# A minibinder on a virion structural protein

The starting design is a 63-residue minibinder that lays a helix and a strand against a virion structural protein from unclassified Caudoviricetes.

Target sequence: MSLAGAILISTTIVSGIYAGGSSETTTKMESIDSCWKAVGAIQDTTAANGTKVKVVRTQAGVVLEYEFDNKNIRREMSCVSM

Starting design: EEFIKTAKFFAKTALALLPFADSFKERHYFVDKDGEEYIVDIDAYKDKNGNKFVTIEIRLKEN

A model of the two together, with the target as the first chain:
Amino acid sequence: MSLAGAILISTTIVSGIYAGGSSETTTKMESIDSCWKAVGAIQDTTAANGTKVKVVRTQAGVVLEYEFDNKNIRREMSCVSM
Amino acid sequence: EEFIKTAKFFAKTALALLPFADSFKERHYFVDKDGEEYIVDIDAYKDKNGNKFVTIEIRLKEN
């Protein structure tokens, strides 16, 4: 069996003067390679329109830190093999 | 509308996942300046013709 699925785990914290937000999402992906490509696509899309994105690589994955609409956003992403 | 622009931004990133997944759902819990909690559901998917869609549902979290 050559099927090696993966799970994309994404957690997001939004903090601002007036409001905060949070999210935790898991998504089934076709493979670990596809999952890391999806992480790259999210990173690229986040940085589009000149958004200044700090990318932090960790043992678990990738953290994106940026400012949008007067809010600080931290999205942490990782890929786990099934 | 302290989080609408942010929710729309997250919808854009959800669409970027569709080349790699059949669908993508993301639930955010937002609290506004008055302490009111909102649930924001972002649902990205492809139709039978390969057209990409994303919906944003915002509702007040009662309870």
């Amino acid at each position: 069996m050559s099927l090696a699925g993966a799970i994309l785990i994404s957690t997001t914290i939004v903090s601002g003067i007036y409001a905060g937000g949070s999210s935790e999402t898991t998504t089934k992906m076709e493979s670990i390679d596809s999952c890391w490509k999806a992480v790259g696509a999210i990173q690229d899309t986040t940085a589009a329109n000149g958004t200044k994105v700090k990318v932090v690589r960790t043992q678990a994955g990738v953290v994106l830190e940026y400012e949008f609409d007067n809010k600080n956003i931290r999205r942490e992403m990782s890929c786990v093999s099934m | 509308e302290e989080f609408i622009k942010t929710a729309k931004f997250f919808a854009k990133t959800a669409l970027a996942l569709l080349p790699f997944a059949d669908s993508f759902k993301e639930r955010h819990y937002f609290v506004d300046k008055d302490g009111e909690e909102y649930i924001v559901d972002i649902d990205a998917y492809k139709d039978k013709n390969g057209n990409k869609f994303v919906t944003i549902e915002i509702r007040l979290k009662e309870n």

The binder's helix, including Phe9, Phe10 and Leu17, rests against a target helix and the neighbouring sheet. Its first strand pairs with target Gly20 and Ser22, and its Glu26 forms a salt bridge with target Arg75. All structures and effects described here are computed predictions, and real binding may differ.

## 1. T6I + A16P

T6I + A16P is predicted to bind more weakly than the start. Binder Ile6 gains packing against target Val14, Phe68 and Ile73, while Pro16 keeps alanine's contacts. Proline may strain the binder's helix, although neither mutation is tested alone.

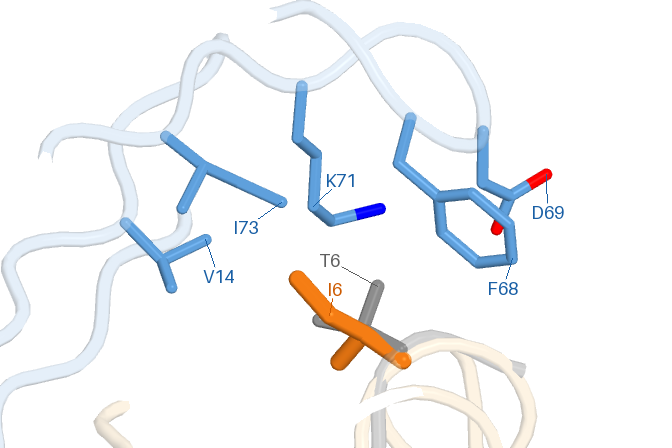
T6I, old side chain gray and new orange, with target Val14, Phe68, Asp69, Lys71 and Ile73 in blue. In every panel, a dashed line is a polar contact in that particular model; only those that persist from model to model count as bonds in the text.

## 2. E26I + Y29F

E26I + Y29F is expected to be a far weaker binder, and it cannot be placed reliably on the target. Isoleucine cannot reproduce binder Glu26's salt bridge to target Arg75. That seems the likelier cause, since binder Tyr29 bonds through its backbone, which phenylalanine shares.

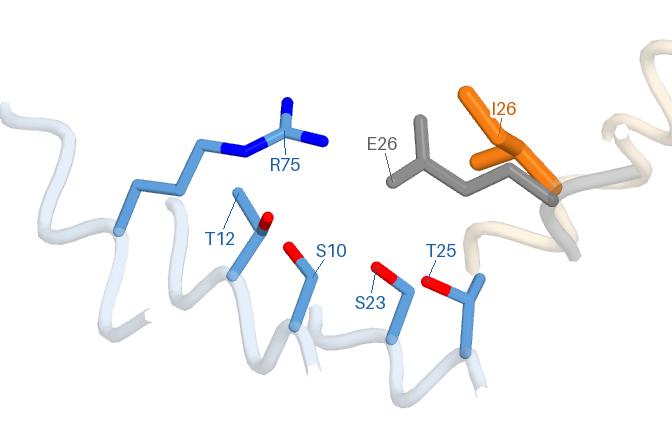
E26I beside target Ser23, Thr25 and Arg75.

## 3. F3H + K5R

F3H + K5R is predicted to be damaging. Binder His3 moves against target Lys71 and Arg5 adds a salt bridge to target Asp69, while binder Glu26 loses its packing with target Thr25. These contacts do not readily explain the setback.

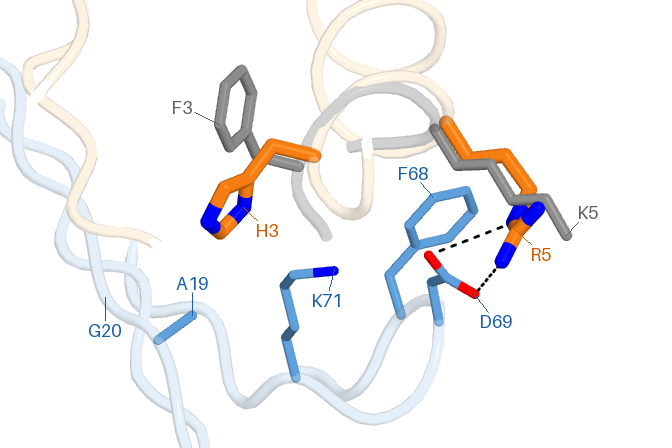
K5R and F3H near target Phe68, Asp69 and Lys71.

## 4. F20S + F30N

With F20S + F30N, the design is predicted to bind much more weakly. Binder Ser20 keeps target Ala38 but loses Lys37. Binder Asn30 gives up phenylalanine's packing against target Val14 and Gly21. Replacing both rings with small polar groups probably buries less nonpolar surface.

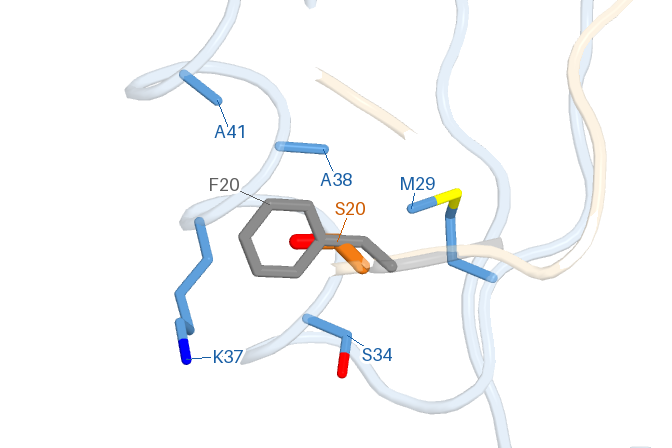
F20S facing target Lys37 and Ala38.

## 5. F20E + K25R

F20E + K25R is predicted to be tolerated, without gain. Binder Glu20 still lies against target Lys37 and Ala38 and adds a hydrogen bond to Ser34. Binder Arg25 gains a backbone hydrogen bond with target Thr25. Position 20 apparently does not require a ring.

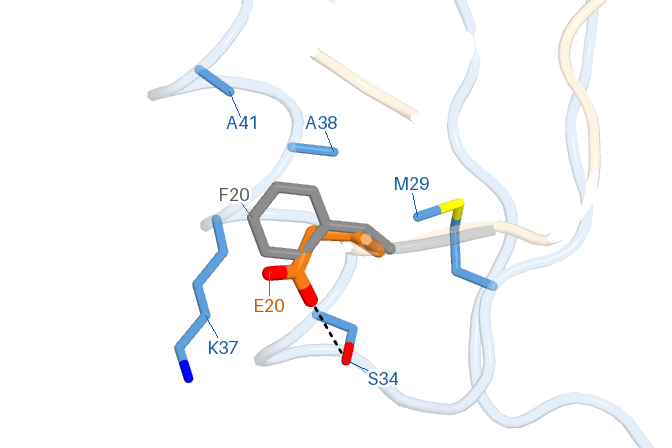
F20E with target Ser34, Lys37 and Ala38.

## 6. F20Y

F20Y is expected to bind about as well as the start, which remains the incumbent. Tyrosine covers target Lys37 and Ala38 as phenylalanine does, and its hydroxyl appears to add nothing.

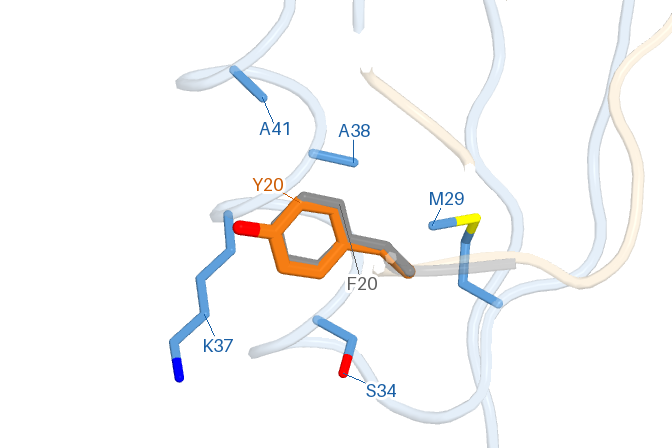
F20Y alongside target Lys37 and Ala38.

## 7. F9L + F24Y

F9L + F24Y is predicted to bind more tightly and becomes the incumbent. Binder Leu9 retains target Tyr66 and Phe68 but trades Thr46 for Asn49, which also gains a hydrogen bond from binder Lys12. Binder Tyr24 stays on target Thr25 and Thr27, a partly polar surface that may suit a hydroxylated ring. Either mutation could be responsible.

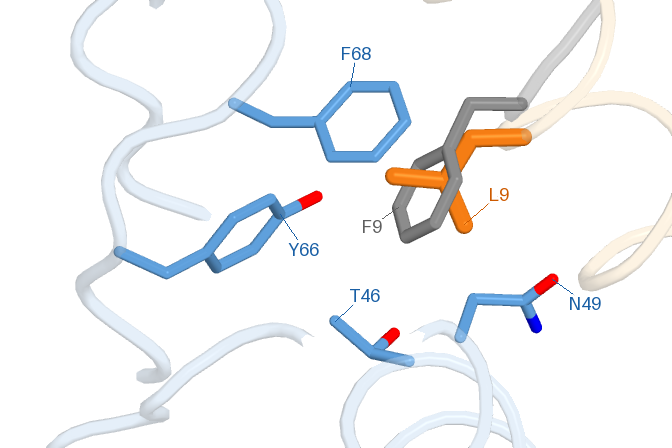
F9L among target Thr46, Asn49, Tyr66 and Phe68.

## 8. K25E

The charge reversal K25E is predicted to be neutral. Lysine and glutamate both merely graze target Thr25, so charge here probably matters little.

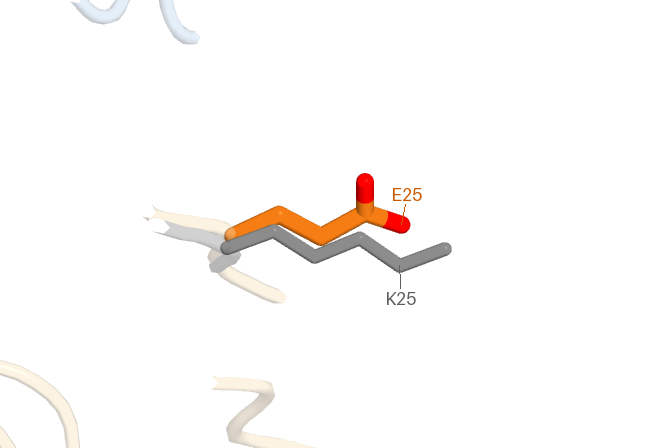
K25E, with no target residue near enough to draw.

## 9. K12D + L15K

K12D + L15K leaves predicted binding about the same. Binder Asp12 loses lysine's hydrogen bond to target Asn49, which suggests that this bond is dispensable. Binder position 15 makes no lasting contact with either side chain.

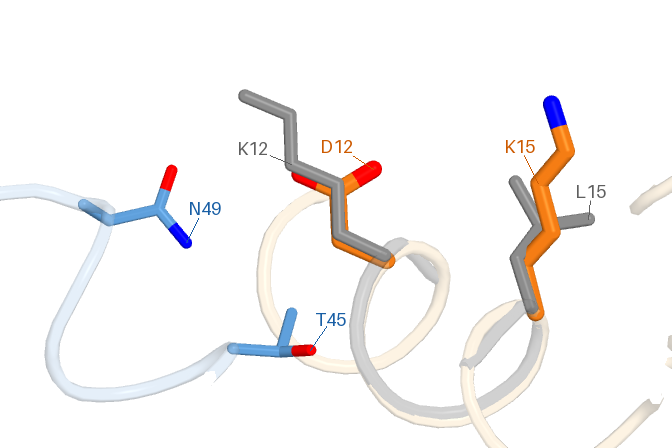
K12D and L15K with target Thr45 and Asn49.

## 10. Y29T

Y29T is predicted to be tolerated, with no advantage. In the incumbent, binder Tyr29 touches target Gly20 and pairs with its backbone. Threonine does the same, as befits a main-chain interaction.

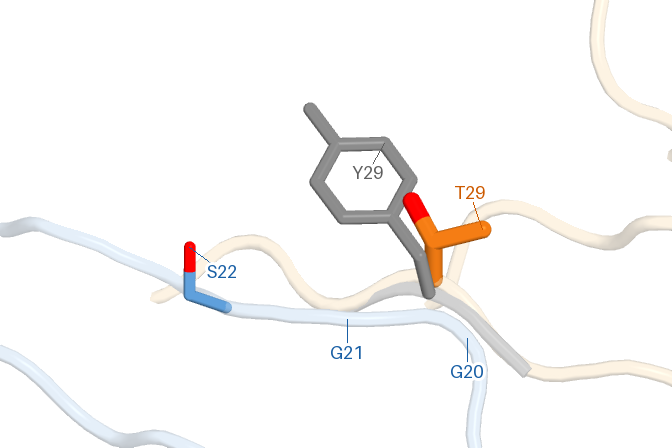
Y29T opposite target Gly20, Gly21 and Ser22.

## 11. L9V

The L9V variant is expected to be a weaker binder. Binder Val9 keeps target Asn49 and Phe68 but no longer reaches Tyr66. Valine is shorter than leucine and less suited to a helix, and either property could contribute.

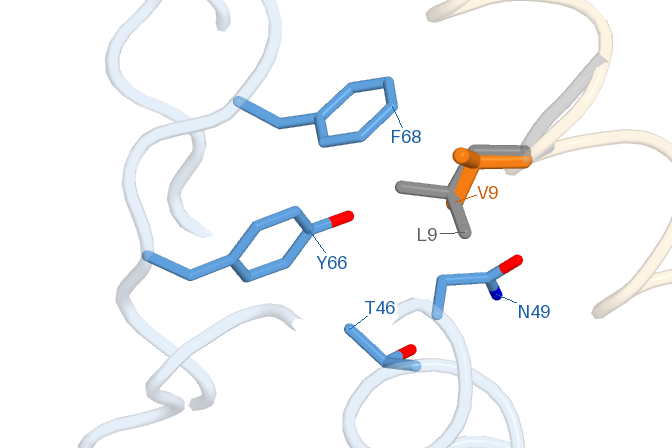
L9V near target Asn49, Tyr66 and Phe68.

## 12. Y29M + K33E

Y29M + K33E is predicted to bind much like the incumbent. Binder Met29 preserves the backbone pairing with target Gly20. Binder Glu33 leans on target Tyr18 as lysine does, presumably through the aliphatic stem they share.

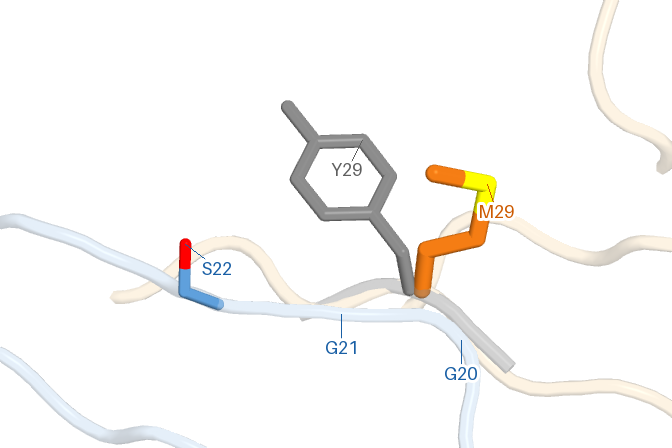
Y29M beside target Gly20, Gly21 and Ser22.

## 13. A21V

A21V is predicted to be advantageous and is carried forward. This binder loop residue still touches target Met29, and valine's extra methyl groups may fit it more snugly.

The interface also shifts elsewhere. Binder Tyr29 pairs again with target Ser22, and binder Phe30 regains target Val14 and Gly21. Meanwhile binder Thr6 loses a hydrogen bond to target Asp69, and binder Ala16 and Leu17 draw away from target Ala41 and Leu8, respectively. Part of the benefit may therefore come from reseating the strand.

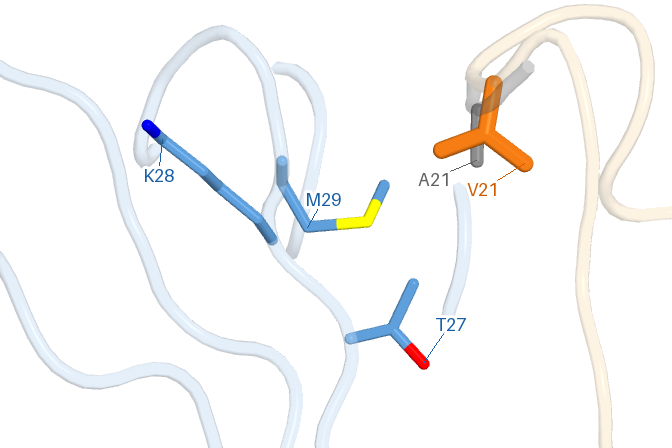
A21V next to target Thr27, Lys28 and Met29.

## 14. F20I + Y29N

F20I + Y29N is expected to be neither a stronger nor a weaker binder than the new incumbent. Binder Ile20 holds target Lys37 and Ala38 and adds Ser34, while Asn29 keeps the strand pairing. Hydrogen bonds from binder Thr13 and Tyr24 to target Arg75 disappear at no evident cost.

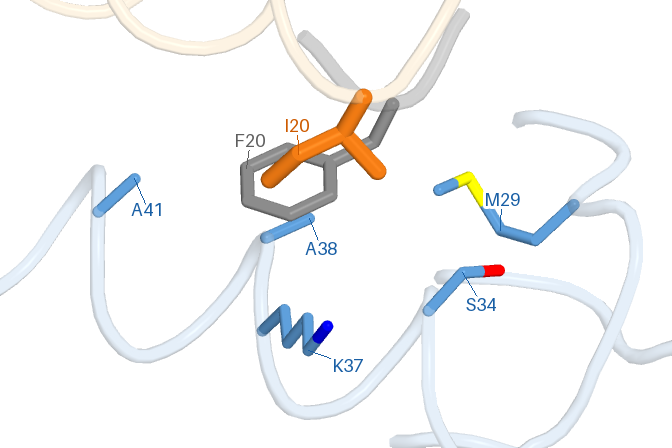
F20I facing target Ser34, Lys37 and Ala38.

## 15. K12H + Y29M

For K12H + Y29M, little change in binding is predicted. Binder His12 rests against target Asn49 in place of lysine's hydrogen bond, and binder Met29 maintains the backbone bond to target Ser22. Both positions again look permissive.

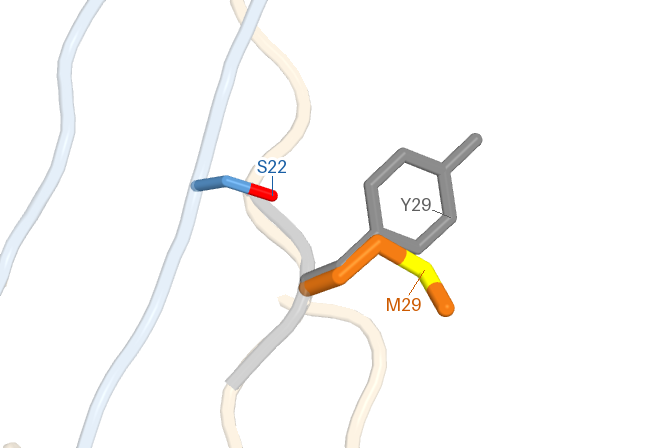
Y29M with target Ser22.

## 16. E1M + T13I

E1M + T13I is expected to be a stronger binder and takes over as the incumbent. Binder Ile13 loses threonine's hydrogen bond to target Arg75 but offers a larger nonpolar side chain to target Ile42 and Thr45. Binder Phe20 also reaches target Ala41. Binder position 1 has no persistent contact before or after, so T13I is the likelier contributor, though it is not isolated.

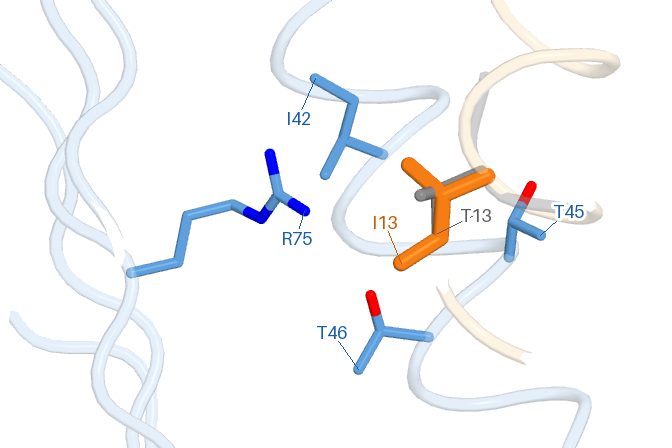
T13I among target Ile42, Thr45, Thr46 and Arg75.

## 17. E2M + F10Y

E2M + F10Y is predicted to be tolerated, and the incumbent stays. Binder Met2 retains the backbone hydrogen bond with target Lys71 and adds packing on Tyr18. Binder Tyr10 only brushes target Thr12, Val14 and Ile73, where phenylalanine sits closely. A gain and a loss may cancel.

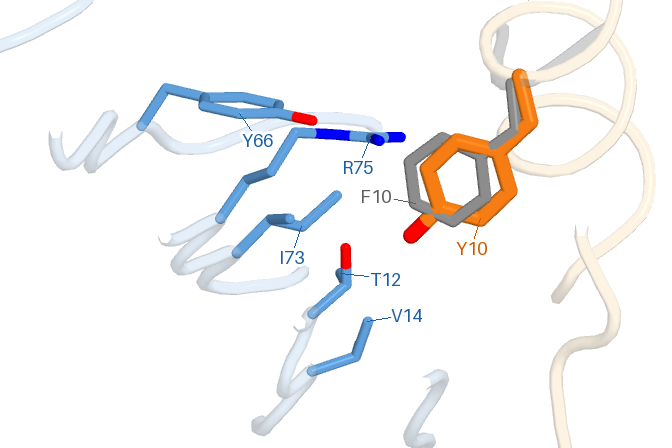
F10Y near target Thr12, Val14 and Ile73.

## 18. L9F

The reversion L9F is predicted to bind about as tightly as the incumbent, which keeps leucine. Binder Phe9 holds target Tyr66 and Phe68 and exchanges Asn49 for Thr46. This hints that F24Y supplies the gain in variant 7, although the surrounding sequence has since changed.

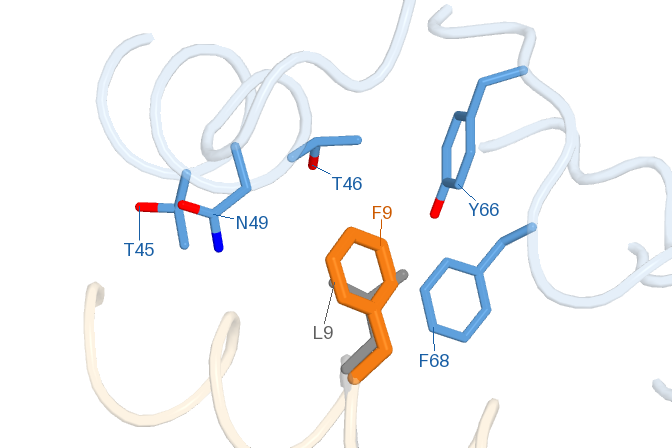
L9F with target Thr46, Asn49, Tyr66 and Phe68.

## The resulting design

The best design is variant 16, which carries E1M + F9L + T13I + A21V + F24Y. It is predicted to bind far more tightly than the start, through a confidently modelled interface.

Final sequence: MEFIKTAKLFAKIALALLPFVDSYKERHYFVDKDGEEYIVDIDAYKDKNGNKFVTIEIRLKEN

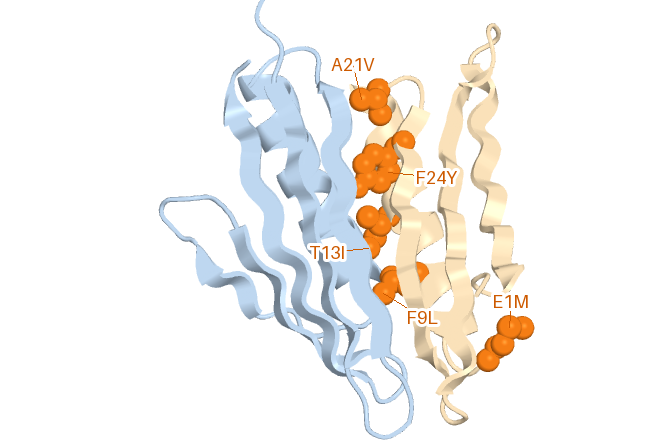
The final complex, target pale blue and binder pale orange, with side chains that differ from the start as orange spheres.

## What this target wants from a binder

The predictions favor a nonpolar helix face beside a paired strand. On the binder's helix, they prefer leucine or phenylalanine at position 9, long enough to reach target Tyr66, and probably isoleucine at 13, against target Ile42 and Thr45. Binder Phe10 and Leu17 extend this face. In the following loop, valine at 21 is favored over alanine against target Met29.

Along the binder's strand, the favored arrangement has an aromatic residue at 24, probably best as tyrosine, glutamate at 26 opposite target Arg75, and phenylalanine at 30 over target Val14 and Gly21. Position 29 works mainly through its backbone and accepts varied side chains. Binder positions 12, 20 and 25 also allow latitude.

The predictions argue directly against valine at 9. On the less certain evidence of paired mutations, they also discourage proline within the helix, removal of the acid at 26, small polar residues at both 20 and 30, and the combination F3H + K5R.